Interviewer: What surface of the target does this nanobody cover?

Designer: A helical face and the neighbouring strand edge of an actinomycete aldehyde dehydrogenase, possibly just one domain of it. All structures and outcomes here come from computer prediction, and none is measured.

Interviewer: Here is the target: MLMADHIVETTVPVTGVETEQDVVKCLQSLYDEFARLGLGQATFEITDEHTVLYIKHKDSIEPDLEAVDHALRAAGDYSIANT

And the starting binder: QVQLVESGGGLVQPGGSLRLSCAASGSTSSIRVRGWYRQAPGKQRELVAHISRRGKTDYADSVKGRFTISRDNAKNTVYLQMNSLKPEDTAVYYCNEFSRWSLDVDTGYPEPYGSWGQGTQVTVSS

Co-folded model of the target and the binder:
Amino acid sequence: MLMADHIVETTVPVTGVETEQDVVKCLQSLYDEFARLGLGQATFEITDEHTVLYIKHKDSIEPDLEAVDHALRAAGDYSIANT
Amino acid sequence: QVQLVESGGGLVQPGGSLRLSCAASGSTSSIRVRGWYRQAPGKQRELVAHISRRGKTDYADSVKGRFTISRDNAKNTVYLQMNSLKPEDTAVYYCNEFSRWSLDVDTGYPEPYGSWGQGTQVTVSS
């Protein structure tokens, strides 16, 4: 019998994050929230057209995206991209 | 798969100029954050300059006003123009191309993923 929490990944498009300095500021702001929100890992990926934040977490935990957005905005001119 | 080749290093007198080049080959088409780092003997590698896909630049305070990062997308090449060089600029200069940064809650440090070049020596000495 296999009993394990599944790790899932939530994909979050973001605005304003273009350089390593932008990423570092955002990740530093998110770090304190990770323990509170139960999140295990955050990854920024910068592509040709946009930047995406990937959040890994147990499937039993729903990421509080409003708290994530607040942390991004607190770090600077950054936010979750609207639809 | 992306290969980065630095060139343009050398020996120069204080107050002189050098232009470093970082050519990329084998890339699958992504234009990513590129930058220059440097490492002097016995010191940690430090950021010098970055340029984003849209041309946004960041510089270390120690080089602001003296160094300029730029890119030529047609040649898939990033440049570092270094003016008013000082002995303190002596280091091996590495270019990089990073597209991902991860932070694990256990470590607390962002870890970049991407490519580094082999480095080019810059020596500022009389």

Numbering runs sequentially along each chain, without an antibody scheme. The best design so far serves as the template. How would you describe the impact of Val105Thr on binding?

Designer: Negative, most likely. Val105, in the binder's CDR3, rests against the target's Phe34 and Gly40. Threonine is similar in size but brings a hydroxyl, which may suit that greasy spot poorly. The variant has no reliable placement, so its contacts are unknown.

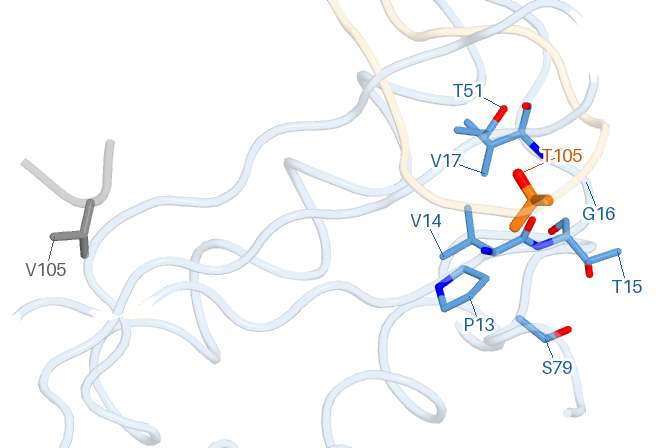
Val105Thr overlaid on the earlier pose, with the old side chain gray, the new one orange and target residues, including Pro13 to Val17, blue. The close-ups each come from a single predicted structure, whose polar contacts are dashed; the text goes by what most predictions agree on, which may be fewer bonds.

Interviewer: Would you expect Ser30Gly/Ile31Trp/Asp58Asn to help the binder engage?

Designer: No, it should hinder engagement. The two CDR1 positions only graze the target's Asp48, whereas Asp58 in CDR2 hydrogen-bonds to the target's Thr19. Removing its charge might weaken that bond, but the new pose is uncertain and any of the three could be responsible.

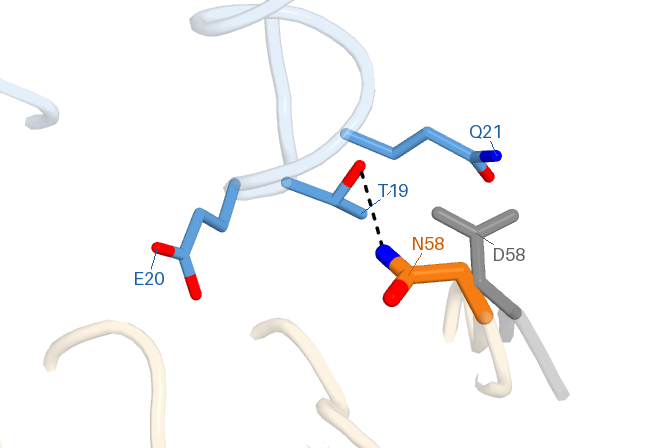
Asp58Asn with the target's Thr19, Glu20 and Gln21.

Interviewer: Tell me whether Trp101Arg/Asp106Gly/Gly108Phe gains or loses affinity.

Designer: It is predicted to lose affinity. Of these CDR3 residues, only Trp101 makes substantial contact, lying against the target's Glu20, Val23 and Ile46. Arginine probably cannot substitute for that broad ring, though without a trustworthy pose this is inference.

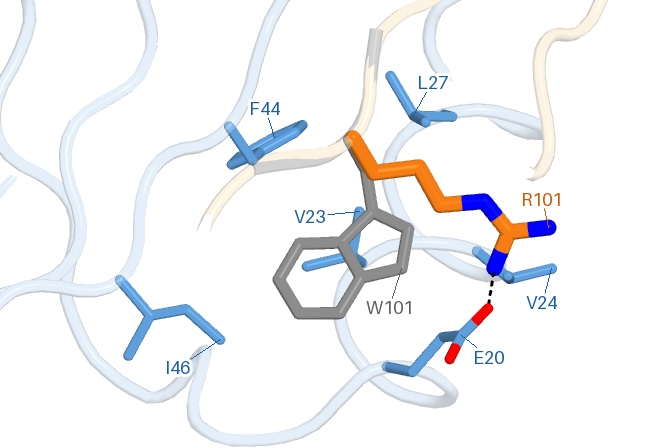
Trp101Arg with target residues including Glu20, Val23 and Ile46.

Interviewer: Does Pro110Met improve binding?

Designer: No, the prediction is roughly neutral. Pro110 in CDR3 touches the target's Leu27, and methionine reaches Val24 as well. Meanwhile the binder's Trp101 loses its hydrogen bond to the target's Glu20, perhaps cancelling the gain. The template stays.

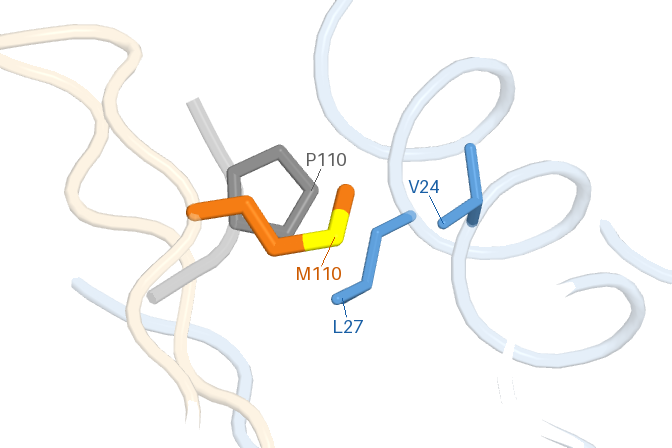
Pro110Met with the target's Val24 and Leu27.

Interviewer: What impact does Arg100Tyr/Trp101Arg/Asp104Pro have?

Designer: Negative, most likely. It removes the binder's tryptophan again, along with Arg100's salt bridge to the target's Glu45. Proline could also distort this stretch of CDR3, which pairs with the target's strand. No dependable pose emerges to separate these explanations.

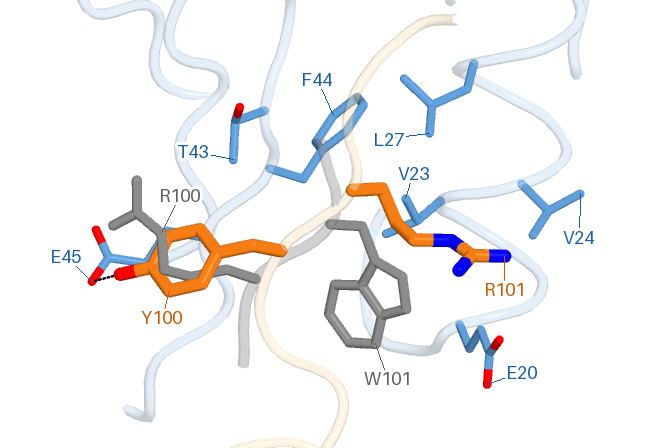
Trp101Arg and Arg100Tyr with target residues including Glu20, Phe44 and Glu45.

Interviewer: Would you expect His50Lys to help?

Designer: No, it should hinder engagement. His50 in CDR2 lies against the target's Glu20 and hydrogen-bonds to it. Lysine offers a complementary charge, yet the model cannot place the variant with confidence. The compact ring may matter more here than charge.

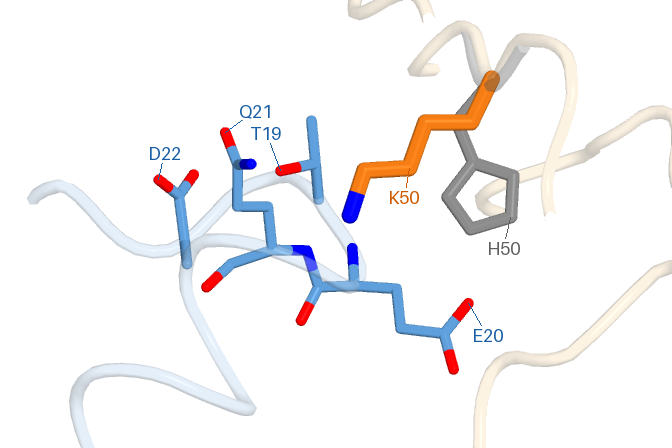
His50Lys overlaid on the earlier pose, beside the target's Thr19 to Asp22.

Interviewer: Does Arg53Asn/Ser102Gln/Pro112Arg gain or lose affinity?

Designer: It gains predicted affinity and becomes the template. In CDR3, Arg112 forms a salt bridge with the target's Glu20, where proline had no lasting contact. Gln102 keeps serine's hydrogen bond to the target's Thr43 and adds one to Gln41. Together they seem to outweigh Arg53's lost bonds to the target backbone at Thr47 and Asp48.

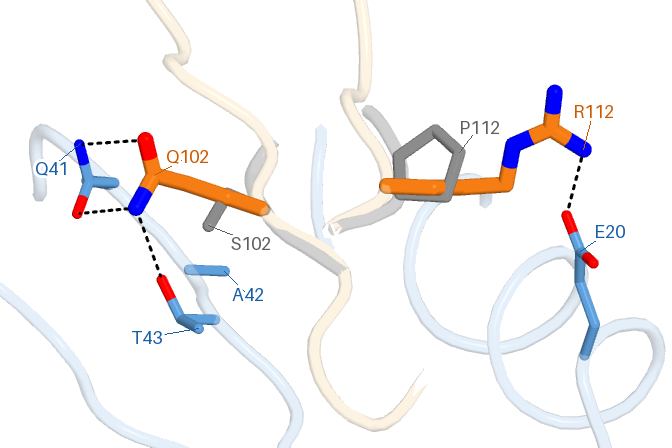
Ser102Gln and Pro112Arg with the target's Glu20 and Gln41 to Thr43.

Interviewer: Does Arg112Tyr improve binding?

Designer: No, it makes predicted binding worse. Tyrosine cannot form a salt bridge with the target's Glu20, and the pose becomes uncertain. As a lone replacement, it suggests that the arginine matters.

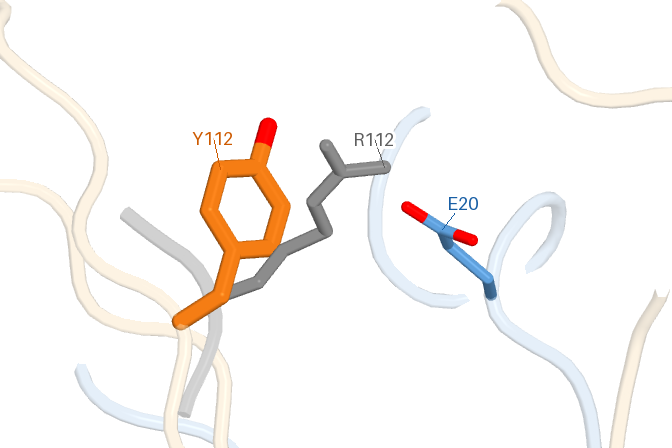
Arg112Tyr with the target's Glu20.

Interviewer: How would you describe the impact of Ser52Arg/Tyr59Leu/Leu103Phe?

Designer: Strongly negative, most likely. In CDR2, little Ser52 hydrogen-bonds to the target's Glu18, and arginine may crowd that spot, while Tyr59 has no consistent contact. Leu103 in CDR3 lies on the target's Leu27 and Tyr31. With no credible pose, the cause remains open.

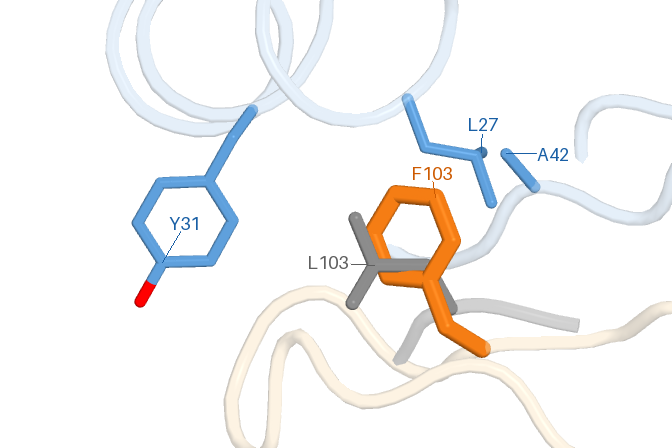
Leu103Phe with the target's Leu27, Tyr31 and Ala42.

Interviewer: Would you expect Leu103Phe/Val105Ile/Thr107Asn/Pro110Phe to help?

Designer: Yes, it should help, and it becomes the template. Where proline now only skims the target's Leu27, Phe110 spreads across Glu20, Val23, Val24 and Leu27. Ile105 lies against the target's Tyr31, Phe34, Leu39 and Gly40. Phe103 stays on the target's Leu27, so it is tolerated in this company, and Asn107 makes no lasting contact. Fuller hydrophobic coverage plausibly explains the joint gain.

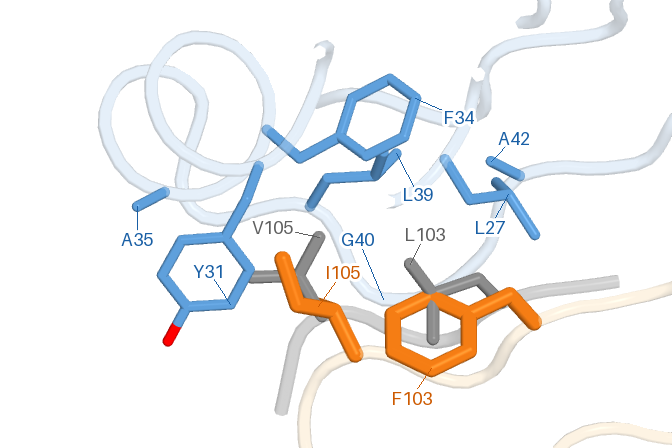
Val105Ile and Leu103Phe with target residues including Leu27, Tyr31, Phe34 and Leu39.

Interviewer: Tell me whether Asp104Tyr gains or loses affinity.

Designer: Neither; predicted affinity is about the same. The CDR3 aspartate only brushes the target's Gly40. Tyrosine leans on the target's Gln41, but the binder's Phe110 slips off the target's Val24. The template is kept.

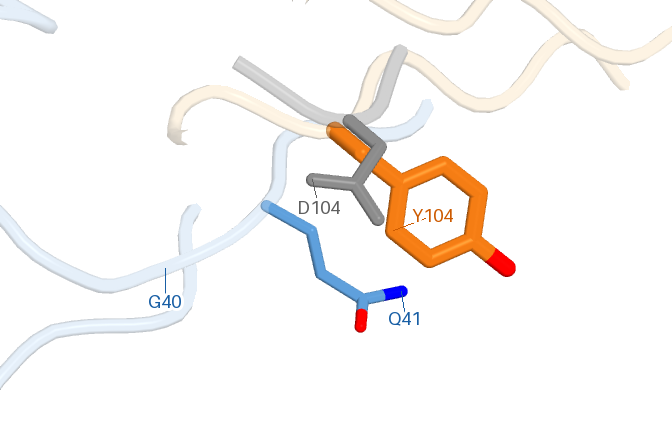
Asp104Tyr with the target's Gly40 and Gln41.

Interviewer: Does Ser52Thr/Lys56Arg/Trp101Leu/Phe103Leu improve binding?

Designer: No, predicted binding is far worse. Leu101 keeps its backbone pairing but loses tryptophan's contact with the target's Ile46 and hydrogen bond to Glu20. Thr52 loses the bond to the target's Glu18, and Arg56 switches its salt bridge from the target's Asp22 to Glu18. Leu103 keeps phenylalanine's contacts, so I suspect the other three.

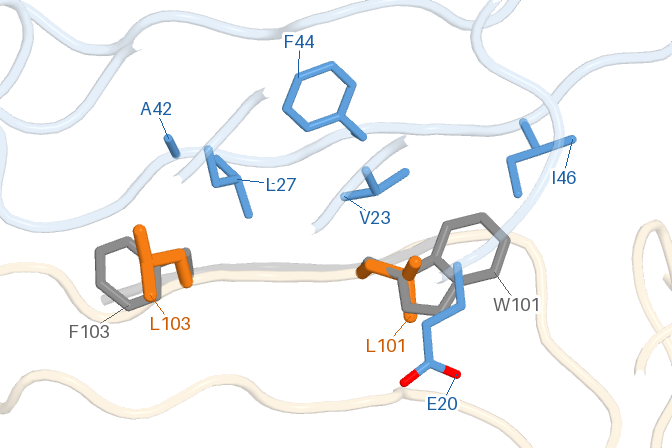
Trp101Leu and Phe103Leu with target residues including Glu20, Leu27 and Ile46.

Interviewer: What is the impact of Arg32Gln?

Designer: Positive, most likely, and it carries forward. Arg32 in CDR1 has no stable partner. Glutamine settles against the target's Ile46 and Thr47 and hydrogen-bonds to Asp48. The shorter, neutral side chain apparently fits better, even beside an acid.

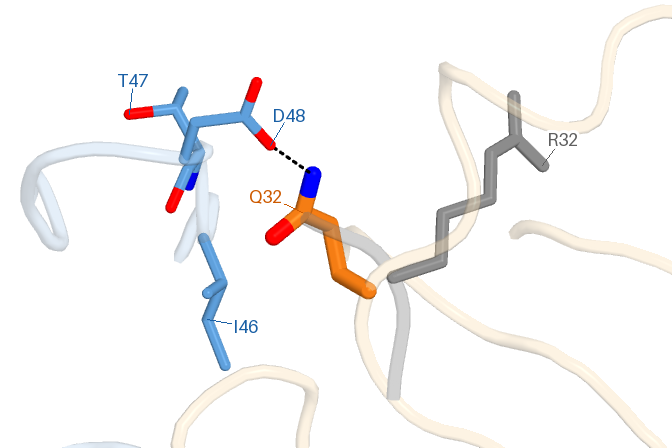
Arg32Gln with the target's Ile46, Thr47 and Asp48.

Interviewer: Would you expect Gln32Arg/Gln102Tyr/Phe103Leu/Ile105Ala to help?

Designer: No, it should hinder engagement. Arg32 gives up glutamine's contacts, Tyr102 loses the hydrogen bond to the target's Thr43, and Ala105 falls short of the target's Phe34. Leu103 does reach that ring, but apparently cannot compensate.

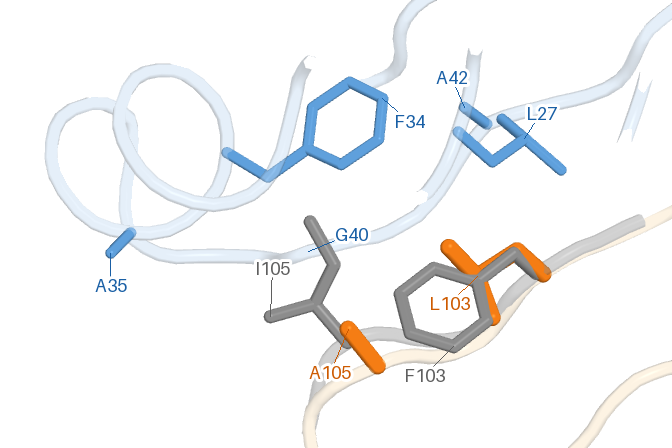
Phe103Leu and Ile105Ala with target residues including Leu27, Phe34 and Gly40.

Interviewer: Does Arg112Asn gain or lose affinity?

Designer: It loses a great deal of predicted affinity. Short, neutral asparagine no longer holds the target's Glu20. The binder's Trp101 and Gln102 also lose hydrogen bonds. Together with the tyrosine variant, this points to a need for a long, positive side chain.

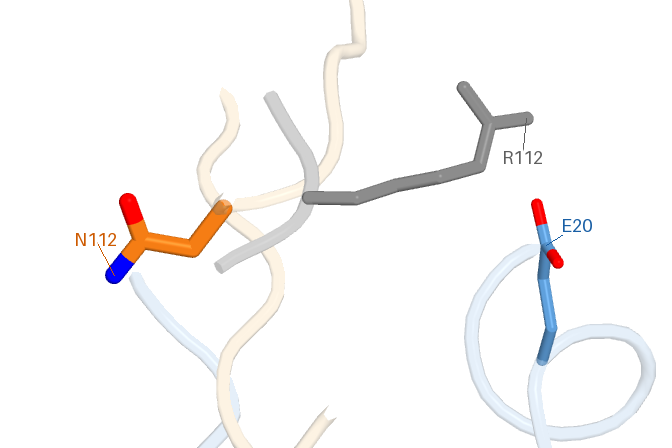
Arg112Asn with the target's Glu20.

Interviewer: Does Lys56Pro/Phe103Ile/Ile105Leu improve binding?

Designer: No, it makes predicted binding much worse. Proline removes Lys56's salt bridge to the target's Asp22, and the nearby binder Ser52 lets go of the target's Glu18. Ile103 and Leu105 both reach more of the target, including Tyr31, so disruption of CDR2 seems the likelier cause.

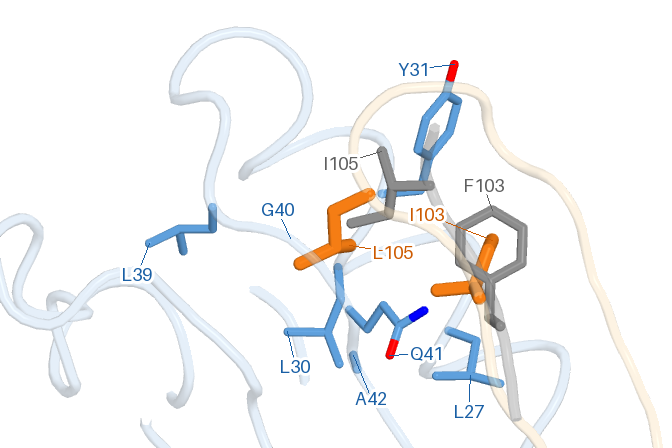
Ile105Leu and Phe103Ile with target residues including Leu27, Leu30 and Tyr31.

Interviewer: How would you describe the impact of Tyr59Pro/Phe98Glu/Asp106Trp?

Designer: Strongly negative, most likely. Glu98 puts a negative charge in CDR3 beside the target's Glu20, which probably repels it. Next to the new Pro59, the binder's Asp58 loses its packing against the target's Thr19. Trp106 gains contact with the target's Gly40, seemingly little recompense.

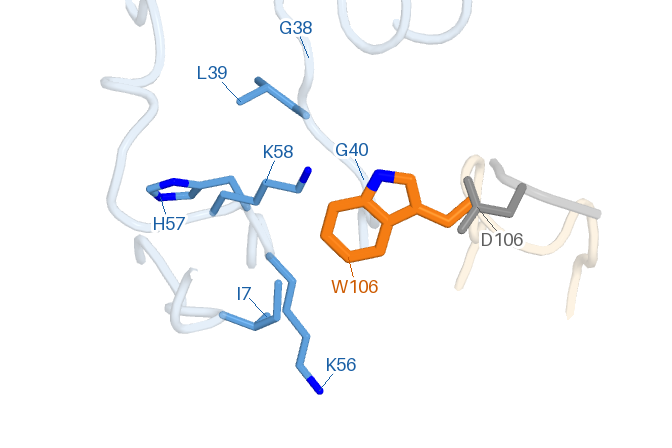
Asp106Trp with target residues including Gly38, Leu39 and Gly40.

Interviewer: Would you expect Arg34Met/Asn53Lys/Tyr109Asn to help?

Designer: Yes, it should help, and it becomes the template. Lys53 forms a salt bridge with the target's Asp48, which asparagine only grazed, although the binder's Arg100 loses its bridge to the target's Glu45. Binder positions 34 and 109 make no lasting contact before or after, but could contribute through loop shape.

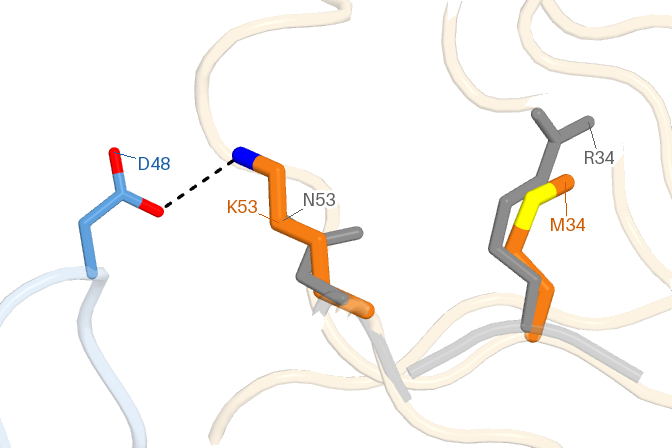
Asn53Lys and Arg34Met with the target's Asp48.

Interviewer: Tell me whether His50Trp/Asp58Ile/Arg100Ile gains or loses affinity.

Designer: It loses heavily in the prediction. Trp50 loses contact with the target's Glu20, and the binder's framework Tyr37 stops hydrogen-bonding to it. Ile58 cannot make aspartate's bonds to the target's Thr19 and Gln21 backbone. Ile100 still touches the target's Glu45, so the damage probably lies in that polar network.

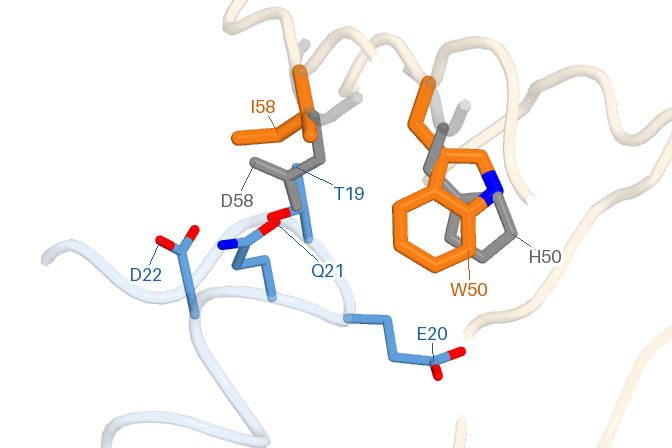
Asp58Ile and His50Trp with the target's Thr19 to Asp22.

Interviewer: Which design is best overall?

Designer: The template that took on Arg34Met/Asn53Lys/Tyr109Asn. Its predicted binding is far better than the start's, with a confidently modelled interface.

Its sequence is: QVQLVESGGGLVQPGGSLRLSCAASGSTSSIQVMGWYRQAPGKQRELVAHISKRGKTDYADSVKGRFTISRDNAKNTVYLQMNSLKPEDTAVYYCNEFSRWQFDIDNGNFERYGSWGQGTQVTVSS

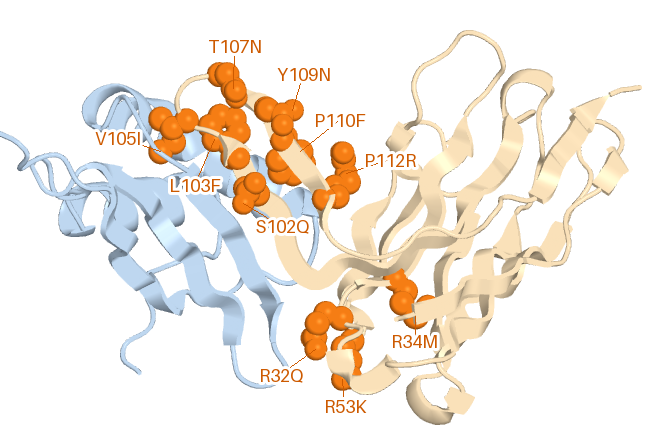
The final complex, with the target pale blue, the binder pale orange and side chains that differ from the start as orange spheres.

Interviewer: What does this target want from a binder?

Designer: The predictions favor a CDR3 whose backbone, at positions 99, 101, 103 and 105, pairs with the target from Ile46 to Gly40. Hydrophobic binder side chains cover the adjoining helical face: Trp101, Phe103, Ile105 and Phe110.

They also favor surrounding the target's Glu20 with the binder's Tyr37, His50, Trp101 and especially Arg112. At the edges, binder Lys53 and Lys56 pair with target Asp48 and Asp22, while binder Gln32, Ser52, Asp58 and Gln102 supply hydrogen bonds.

They disfavor losing Arg112 or putting threonine at binder position 105. Less certainly, since these replacements come in groups, they disfavor removing Trp101, adding prolines to CDR2 or placing an acid near the target's Glu20. Positive charge alone seems insufficient: lysine at binder position 50 and arginine at 32 both fare worse despite nearby acids.